Researcher: The target is a response regulator receiver domain from Shewanella: MGINKCVLVVDDSRLSRIMITSIVQNSFPDWTVHEASNGQEAIDVARENQIDYVTLDLNMPVMNGLEAAPELLDLNPDVKIALLTANIQSSTQEQVKNLGIAFIPKPISGDKILDFLG

The starting binder is a 64-residue minibinder: SKEMKKEFKEIFDIFLEMKQILDEAGDKEGEKILEKPFIKYLKAYKKFKKEEKKLEKKNKKKHN

Here is the predicted structure of the unmutated complex.
Amino acid sequence: MGINKCVLVVDDSRLSRIMITSIVQNSFPDWTVHEASNGQEAIDVARENQIDYVTLDLNMPVMNGLEAAPELLDLNPDVKIALLTANIQSSTQEQVKNLGIAFIPKPISGDKILDFLG
Amino acid sequence: SKEMKKEFKEIFDIFLEMKQILDEAGDKEGEKILEKPFIKYLKAYKKFKKEEKKLEKKNKKKHN
């Protein structure tokens, strides 16, 4: 613990971003939280900020989560990414595994978000 | 108090459940309607936590 981390919350739903941000800030009040509404905005934020963790929604306009994840990893190979989705198809889980990122099933759960941030 | 913290947690979980119901229905308008009540809830919870922390500091002073 002890080191203040930076979390990027990526979701096209403003309510989802507020909910996830509140989960993070309640448990880690000294951590920094950035938001993005799509994959391209997430990449832009990650260029300008040192991001330690990303919670990344799959279904977003402009650039979806599976399109954004490799770009975020290219910018910072040490970043920890969790893909949030209701899509439990094996092909999606295999893509997540091949990228070396985490998977968090929807609905949004405080316990699962906090387990990822850990 | 522990009971009040539990009640805030249960209310938070209700908001998450309502969000999931709206997602399953594809109801984007309902999602926007939930934003203001949720922000109000968050403000109330932050105020509660601030007052609880203030009371804890007072109790520690009494024991020192």

Where do they meet?

Modeller: Two binder helices cover a patch formed by target Leu15, Ile18, Met19, Ile23 and Ile108, bordered by polar Ser13, Arg14, Ser22 and Asn26. All structures and outcomes here are computed, and none is measured.

Researcher: Take p.Phe15Glu/p.Phe38Tyr. Phe15, in helix 1, grazes target Met19; Phe38, in helix 2, packs against target Leu15, Ile18 and Met19. Does predicted binding drop?

Modeller: Yes, sharply, and no reliable pose emerges. A charge beside the hydrophobic patch may be costly, but the two mutations aren't separated.

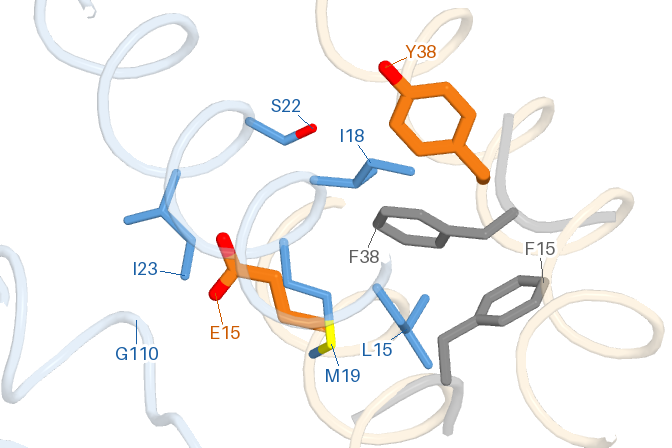
The site of p.Phe15Glu/p.Phe38Tyr near target Leu15, Ile18 and Met19, with old side chains gray, new ones orange and target residues blue. The close-ups each come from a single predicted structure, whose polar contacts are dashed; some don't hold up in repeat predictions, and the text doesn't count them.

Researcher: Imagine p.Phe38Ile/p.Leu42Asn, replacing that ring and a leucine resting on target Ser22. How would affinity compare?

Modeller: It is predicted to be lower. Asn42 hydrogen-bonds to target Ser22, but Ile38 reaches only target Met19, and binder Lys49 loses its bond to target Asn26. The smaller side chain probably covers the patch less well.

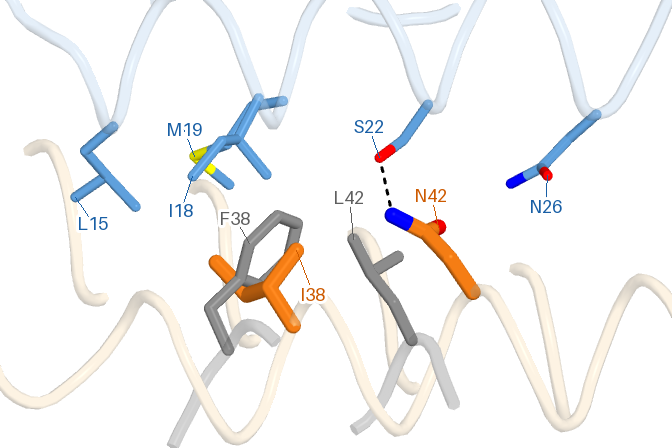
A close-up of p.Phe38Ile/p.Leu42Asn with target Leu15, Ile18, Met19 and Ser22.

Researcher: Glu31 hydrogen-bonds to target Ser13 and touches target Leu15, while Lys49 bonds to target Asn26. Is p.Glu31Leu/p.Lys49Gln a gain-of-binding variant?

Modeller: No, it loses binding in the prediction. Gln49 keeps its bond, so the likelier cause is Leu31, which cannot hydrogen-bond to the serine and only brushes target Leu15.

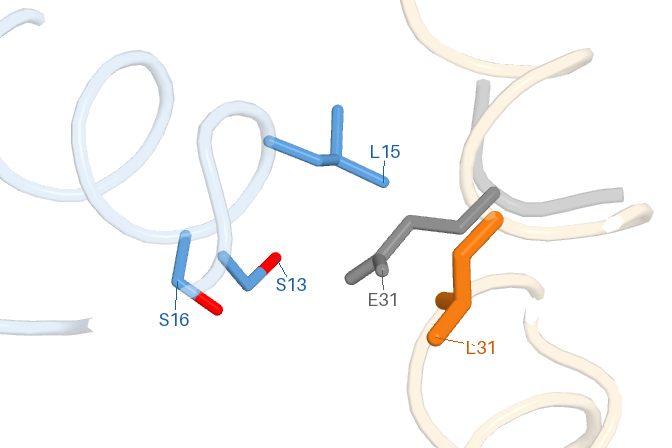
The p.Glu31Leu mutation beside target Ser13 and Leu15.

Researcher: Judge p.Leu34Glu/p.Leu42Tyr, at leucines lying against target Leu15 and Ser22 respectively. Does binding fall?

Modeller: Yes, predicted binding falls steeply, with no dependable pose. Glutamate may suit a hydrophobic neighbour poorly, or tyrosine may crowd the serine.

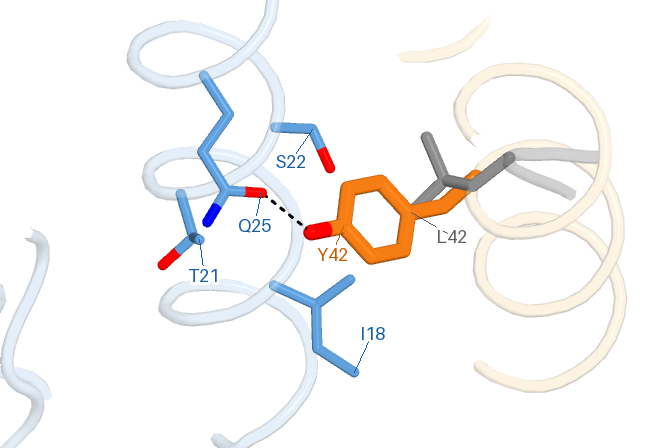
The p.Leu42Tyr mutation near target Ile18, Ser22 and Gln25.

Researcher: Consider p.Glu31Ser/p.Glu35Tyr/p.Phe38Leu/p.Lys49Asp. These alter the hydrogen bonds to target Ser13 and Asn26, the central ring, and Glu35's salt bridge with target Arg14. Where would affinity land?

Modeller: Far lower, as modelled, and the binder can't be placed with confidence. Several anchors change together, so none can be singled out.

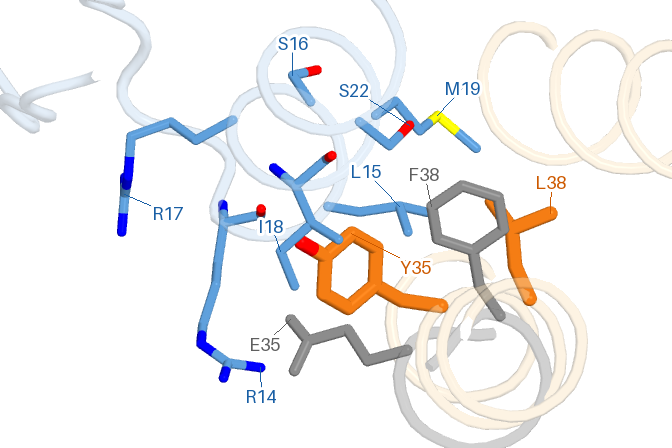
The variant carrying p.Glu35Tyr/p.Phe38Leu, laid onto the earlier design's pose near target Arg14, Leu15 and Met19.

Researcher: Neither Asp23, in helix 1, nor Leu55, in helix 2, touches the target steadily. Does p.Asp23Glu/p.Leu55Arg gain binding?

Modeller: Yes, a gain is predicted, and this becomes the parent sequence. Glu23 forms a salt bridge with target Lys106, though it also nears the like-charged target Asp57. Arg55 stays clear, and binder Glu31 slips off target Leu15. Glutamate's extra reach plausibly helps, but it isn't tested alone.

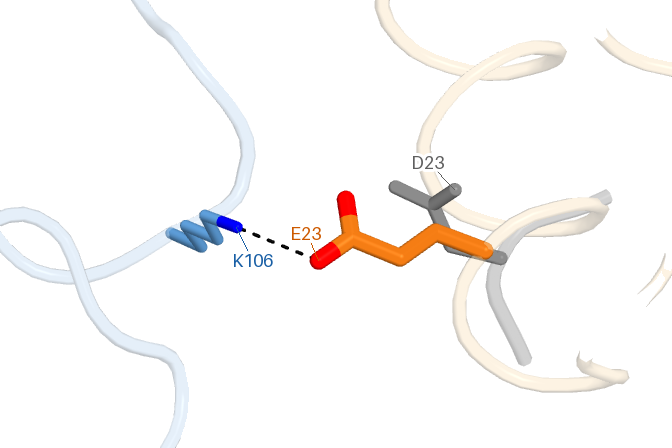
The p.Asp23Glu mutation with target Lys106.

Researcher: Now p.Glu24Asp/p.Glu31Asp. Glu24 has no steady partner, and Glu31 bonds to target Ser13. Is there a drop?

Modeller: Yes, in the prediction. Asp24 remains unengaged, while Asp31 keeps the bond and touches target Leu15. Elsewhere packing is lost, including binder Glu23 against target Lys106 and binder Glu35 against target Leu15, which may explain it.

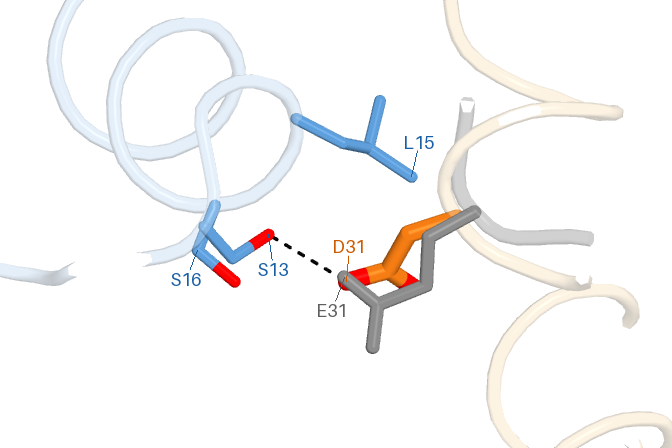
A close-up of p.Glu31Asp with target Ser13, Leu15 and Ser16.

Researcher: Picture p.Gln20Trp/p.Glu31Tyr/p.Glu35Asp/p.Tyr45Gln. In order, the old residues meet target Pro107, Ser13, Arg14 with Leu15 and, faintly, Asn26. How does affinity compare?

Modeller: Expected affinity is much lower, and the pose is unresolved. Two bulky rings and a shorter acid could each disturb the interface's polar rim.

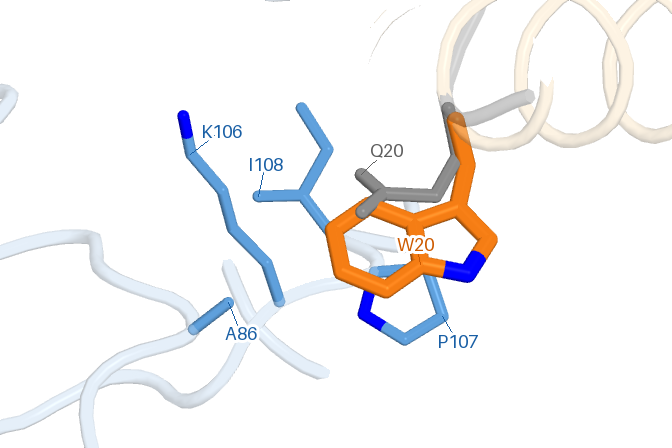
The p.Gln20Trp mutation near target Ala86, Lys106 and Pro107.

Researcher: Does p.Glu35Met/p.Phe38Val count as a gain? It replaces target Arg14's salt-bridge partner and the ring over the hydrophobic patch.

Modeller: No, modelled binding weakens. Met35 still packs against target Arg14 and Leu15 but has no charge, and Val38 misses target Ile18. A new salt bridge from binder Lys9 to target Asp111 apparently can't compensate.

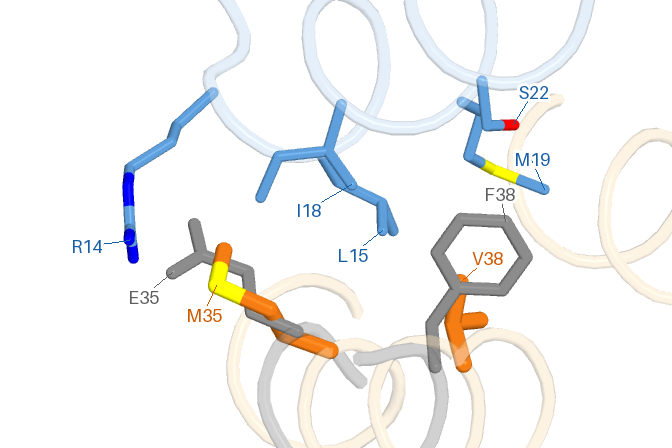
The p.Glu35Met/p.Phe38Val mutations with target Arg14, Leu15, Ile18 and Met19.

Researcher: Judge p.Leu16Met/p.Gly30Ala/p.Glu31Asp/p.Phe38Tyr. Leu16 packs against target Met19 and Ile108, Gly30 has no steady contact, Glu31 bonds to target Ser13, and Phe38 covers the patch. Does binding drop?

Modeller: No, predicted binding climbs, and all four mutations enter the parent sequence. Tyr38 leaves target Leu15 but keeps Ile18 and Met19, adding a hydrogen bond to Ser22. Met16 retains leucine's partners, Asp31 keeps the serine bond and touches target Leu15, and Ala30, still without contacts, may steady its helix. Binder Phe8 gains target Ser22, Ile23 and Asn26, while binder Lys19 leaves target Ser16 and Met19.

No single mutation can take the credit. Still, Tyr38's presence here suggests Glu15 was the trouble in their earlier pairing.

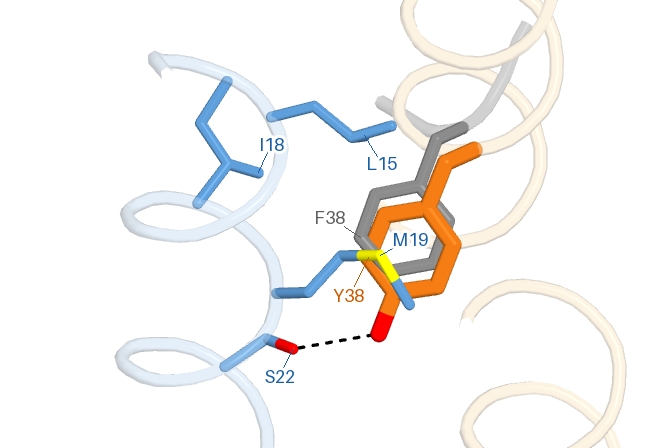
The p.Phe38Tyr mutation with target Ile18, Met19 and Ser22.

Researcher: Suppose the parent sequence takes p.Met16Ala/p.Ala30Gly. Met16 lies against target Met19 and Ile108, and Ala30 lies against no target residue. What happens to affinity?

Modeller: Computed affinity is lower. Ala16 only skims those partners and target Pro107, and binder Asp13 and Gln20 lose packing on the same target loop. Alanine probably leaves a gap, and glycine may loosen the helix.

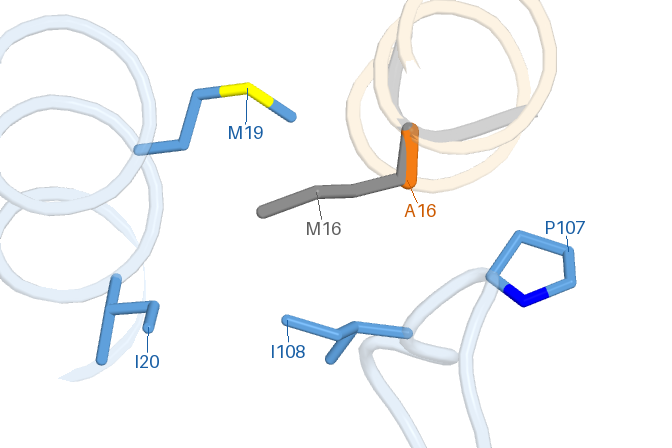
A close-up of p.Met16Ala with target Met19, Pro107 and Ile108.

Researcher: Lys19 now bonds to target Ser13, and Leu34 rests on target Leu15. Is p.Lys19Glu/p.Leu34Tyr a gain?

Modeller: No, a large loss is predicted, without a trustworthy pose. Either the charge reversal or a ring in leucine's space could be responsible.

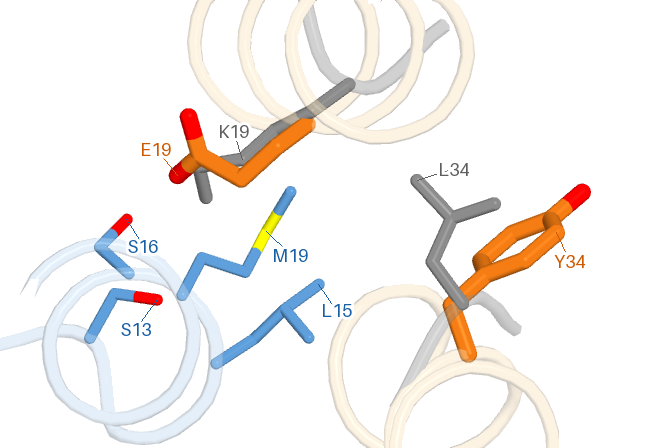
The p.Lys19Glu/p.Leu34Tyr mutations near target Ser13, Leu15 and Met19.

Researcher: Take p.Lys5Leu/p.Asp31Asn. Lys5 grazes target Asn26, and Asp31 meets target Ser13 and Leu15. Does binding decline?

Modeller: No, it holds steady in the prediction, and the parent sequence stays. Leu5 remains marginal, and Asn31 keeps both contacts, though binder Lys19 loses its bond to target Ser13. Position 31 seems to need hydrogen bonding more than charge.

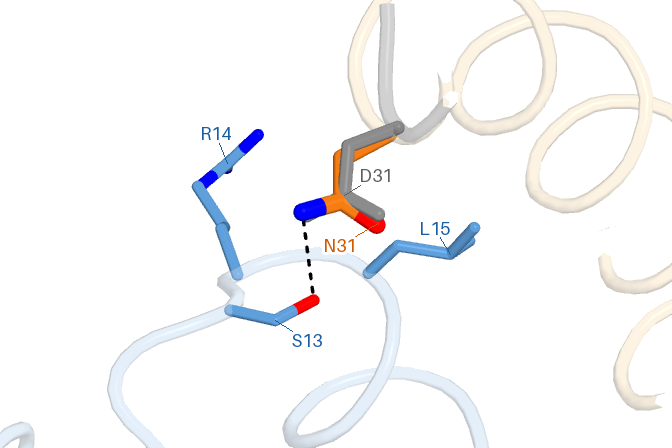
The p.Asp31Asn mutation with target Ser13, Arg14 and Leu15.

Researcher: Imagine p.Phe12Leu/p.Glu17Ala/p.Gln20Thr/p.Lys49Ala. Phe12 spans target Met19, Ile23 and Ile108 through Gly110. Glu17 touches target Pro107, Gln20 touches target Lys106 and Pro107, and Lys49 bonds to target Asn26. How would affinity compare?

Modeller: Predicted affinity is roughly unchanged, and the mutations aren't kept. Leu12 holds target Met19 and Ile23, Thr20 keeps both partners, Ala17 only grazes the proline, and Ala49 lets go. The lost contacts may be dispensable, or offset by binder Lys9 reaching target Ile23.

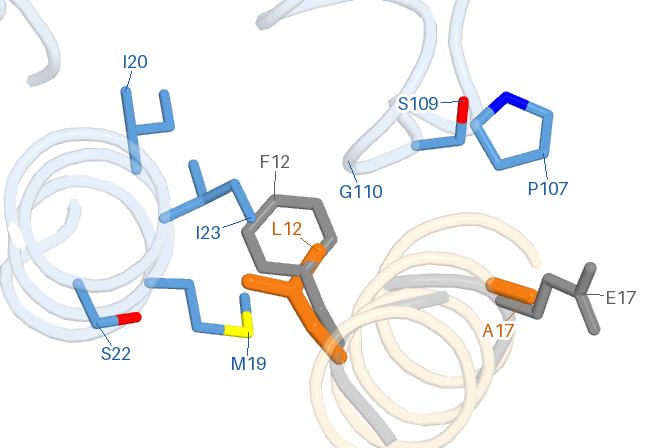
The p.Phe12Leu/p.Glu17Ala mutations with target Met19, Ile23 and Pro107.

Researcher: Would p.Lys9Glu/p.Lys19Arg/p.Asp31Ser/p.Leu34Tyr gain binding? Lys9 pairs with target Asp111, Lys19 and Asp31 bond to target Ser13, and Leu34 contacts target Leu15.

Modeller: No, modelled binding falls heavily, and the placement is uncertain. Glu9 would face a like charge, and Tyr34 again accompanies a large loss, so both are suspects.

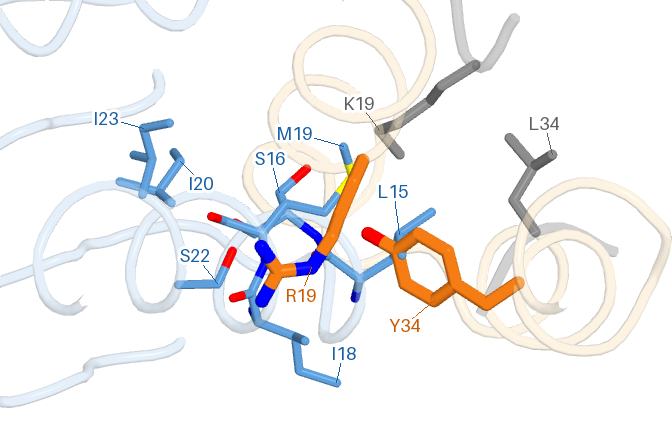
The variant carrying p.Lys19Arg/p.Leu34Tyr, laid onto the earlier design's pose near target Leu15, Ser16 and Met19.

Researcher: Judge p.Asp13Lys/p.Glu17Met/p.Asp31Glu/p.His63Asn. Asp13 touches target Ser109 and bonds to the backbone of target Gly110. Glu17 meets target Pro107, Asp31 meets target Ser13 and Leu15, and His63 has no steady partner. Does binding drop?

Modeller: Yes, it is predicted to drop. Lys13 and Met17 disengage, Glu31 keeps only the serine bond, and Asn63 stays unengaged. Lysine can't accept a backbone hydrogen bond as aspartate can, which may loosen the hold on that loop.

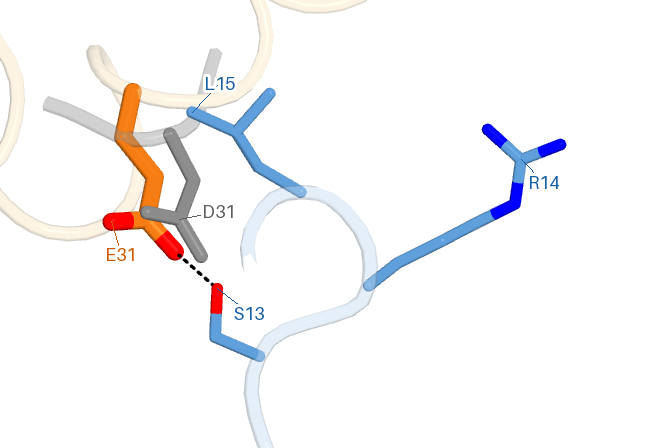
The p.Asp31Glu mutation beside target Ser13 and Leu15.

Researcher: Picture p.Met16Leu/p.Leu34Phe, with Met16 on target Met19 and Ile108, and Leu34 on target Leu15. How does affinity compare?

Modeller: It is far lower in the prediction. Leu16 keeps both partners, but Phe34 scarcely reaches target Leu15, and contacts from binder Phe12, Glu17 and Lys19 vanish. Earlier parent sequences tolerate Leu16, so the likelier cause is the ring shifting the fit.

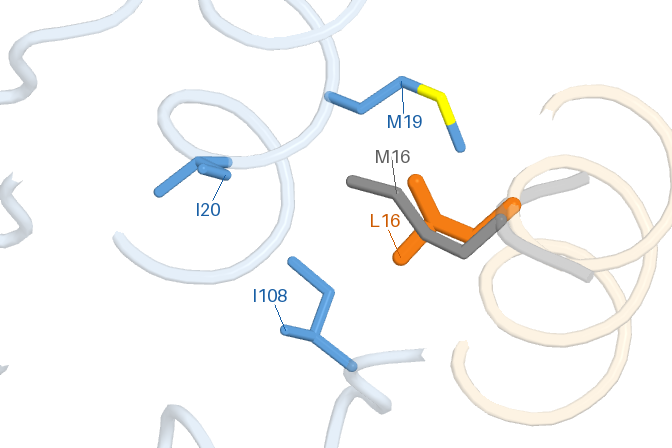
A close-up of p.Met16Leu with target Met19, Ile20 and Ile108.

Researcher: Which design is best overall?

Modeller: The one carrying p.Leu16Met/p.Asp23Glu/p.Gly30Ala/p.Glu31Asp/p.Phe38Tyr/p.Leu55Arg, which has a confidently modelled interface and is predicted to bind better than the start: SKEMKKEFKEIFDIFMEMKQILEEAGDKEADKILEKPYIKYLKAYKKFKKEEKKREKKNKKKHN

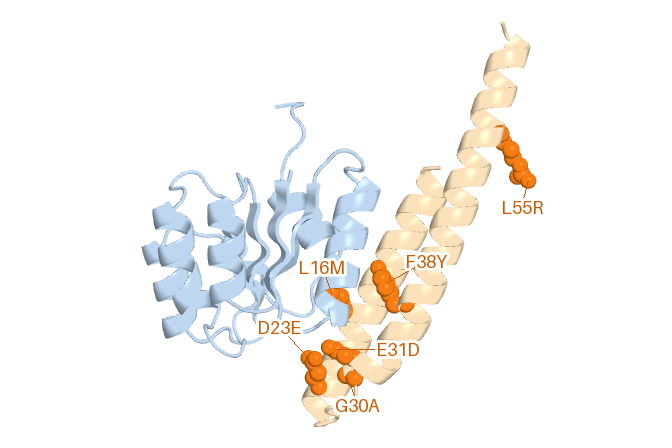
The final complex, with the target pale blue, the binder pale orange and side chains that differ from the start as orange spheres.

Researcher: What does this target want from a binder?

Modeller: The predictions favor hydrophobic cover for target Leu15, Ile18, Met19, Ile23 and Ile108. On the binder, that means phenylalanine or leucine at 12, a sizeable side chain such as methionine at 16, leucine at 34, and a ring at 38, where tyrosine also bonds to target Ser22. Every design replacing Leu34 fares far worse, although that mutation never comes alone.

Around the rim, they favor aspartate or asparagine at 31 for target Ser13, Glu35 for target Arg14, Asp13 for the backbone of target Gly110, and Lys9 for target Asp111. Glu23 arrives with a predicted gain, but its salt bridge isn't a steady feature of the final model. Binder positions 5, 17 and 49 appear more forgiving.

With the caution that these mutations come in groups, the predictions argue against acids at 15 or 34, rings at 34, alanine at 16, smaller aliphatic residues at 38, and charge reversals at 9, 13 or 19.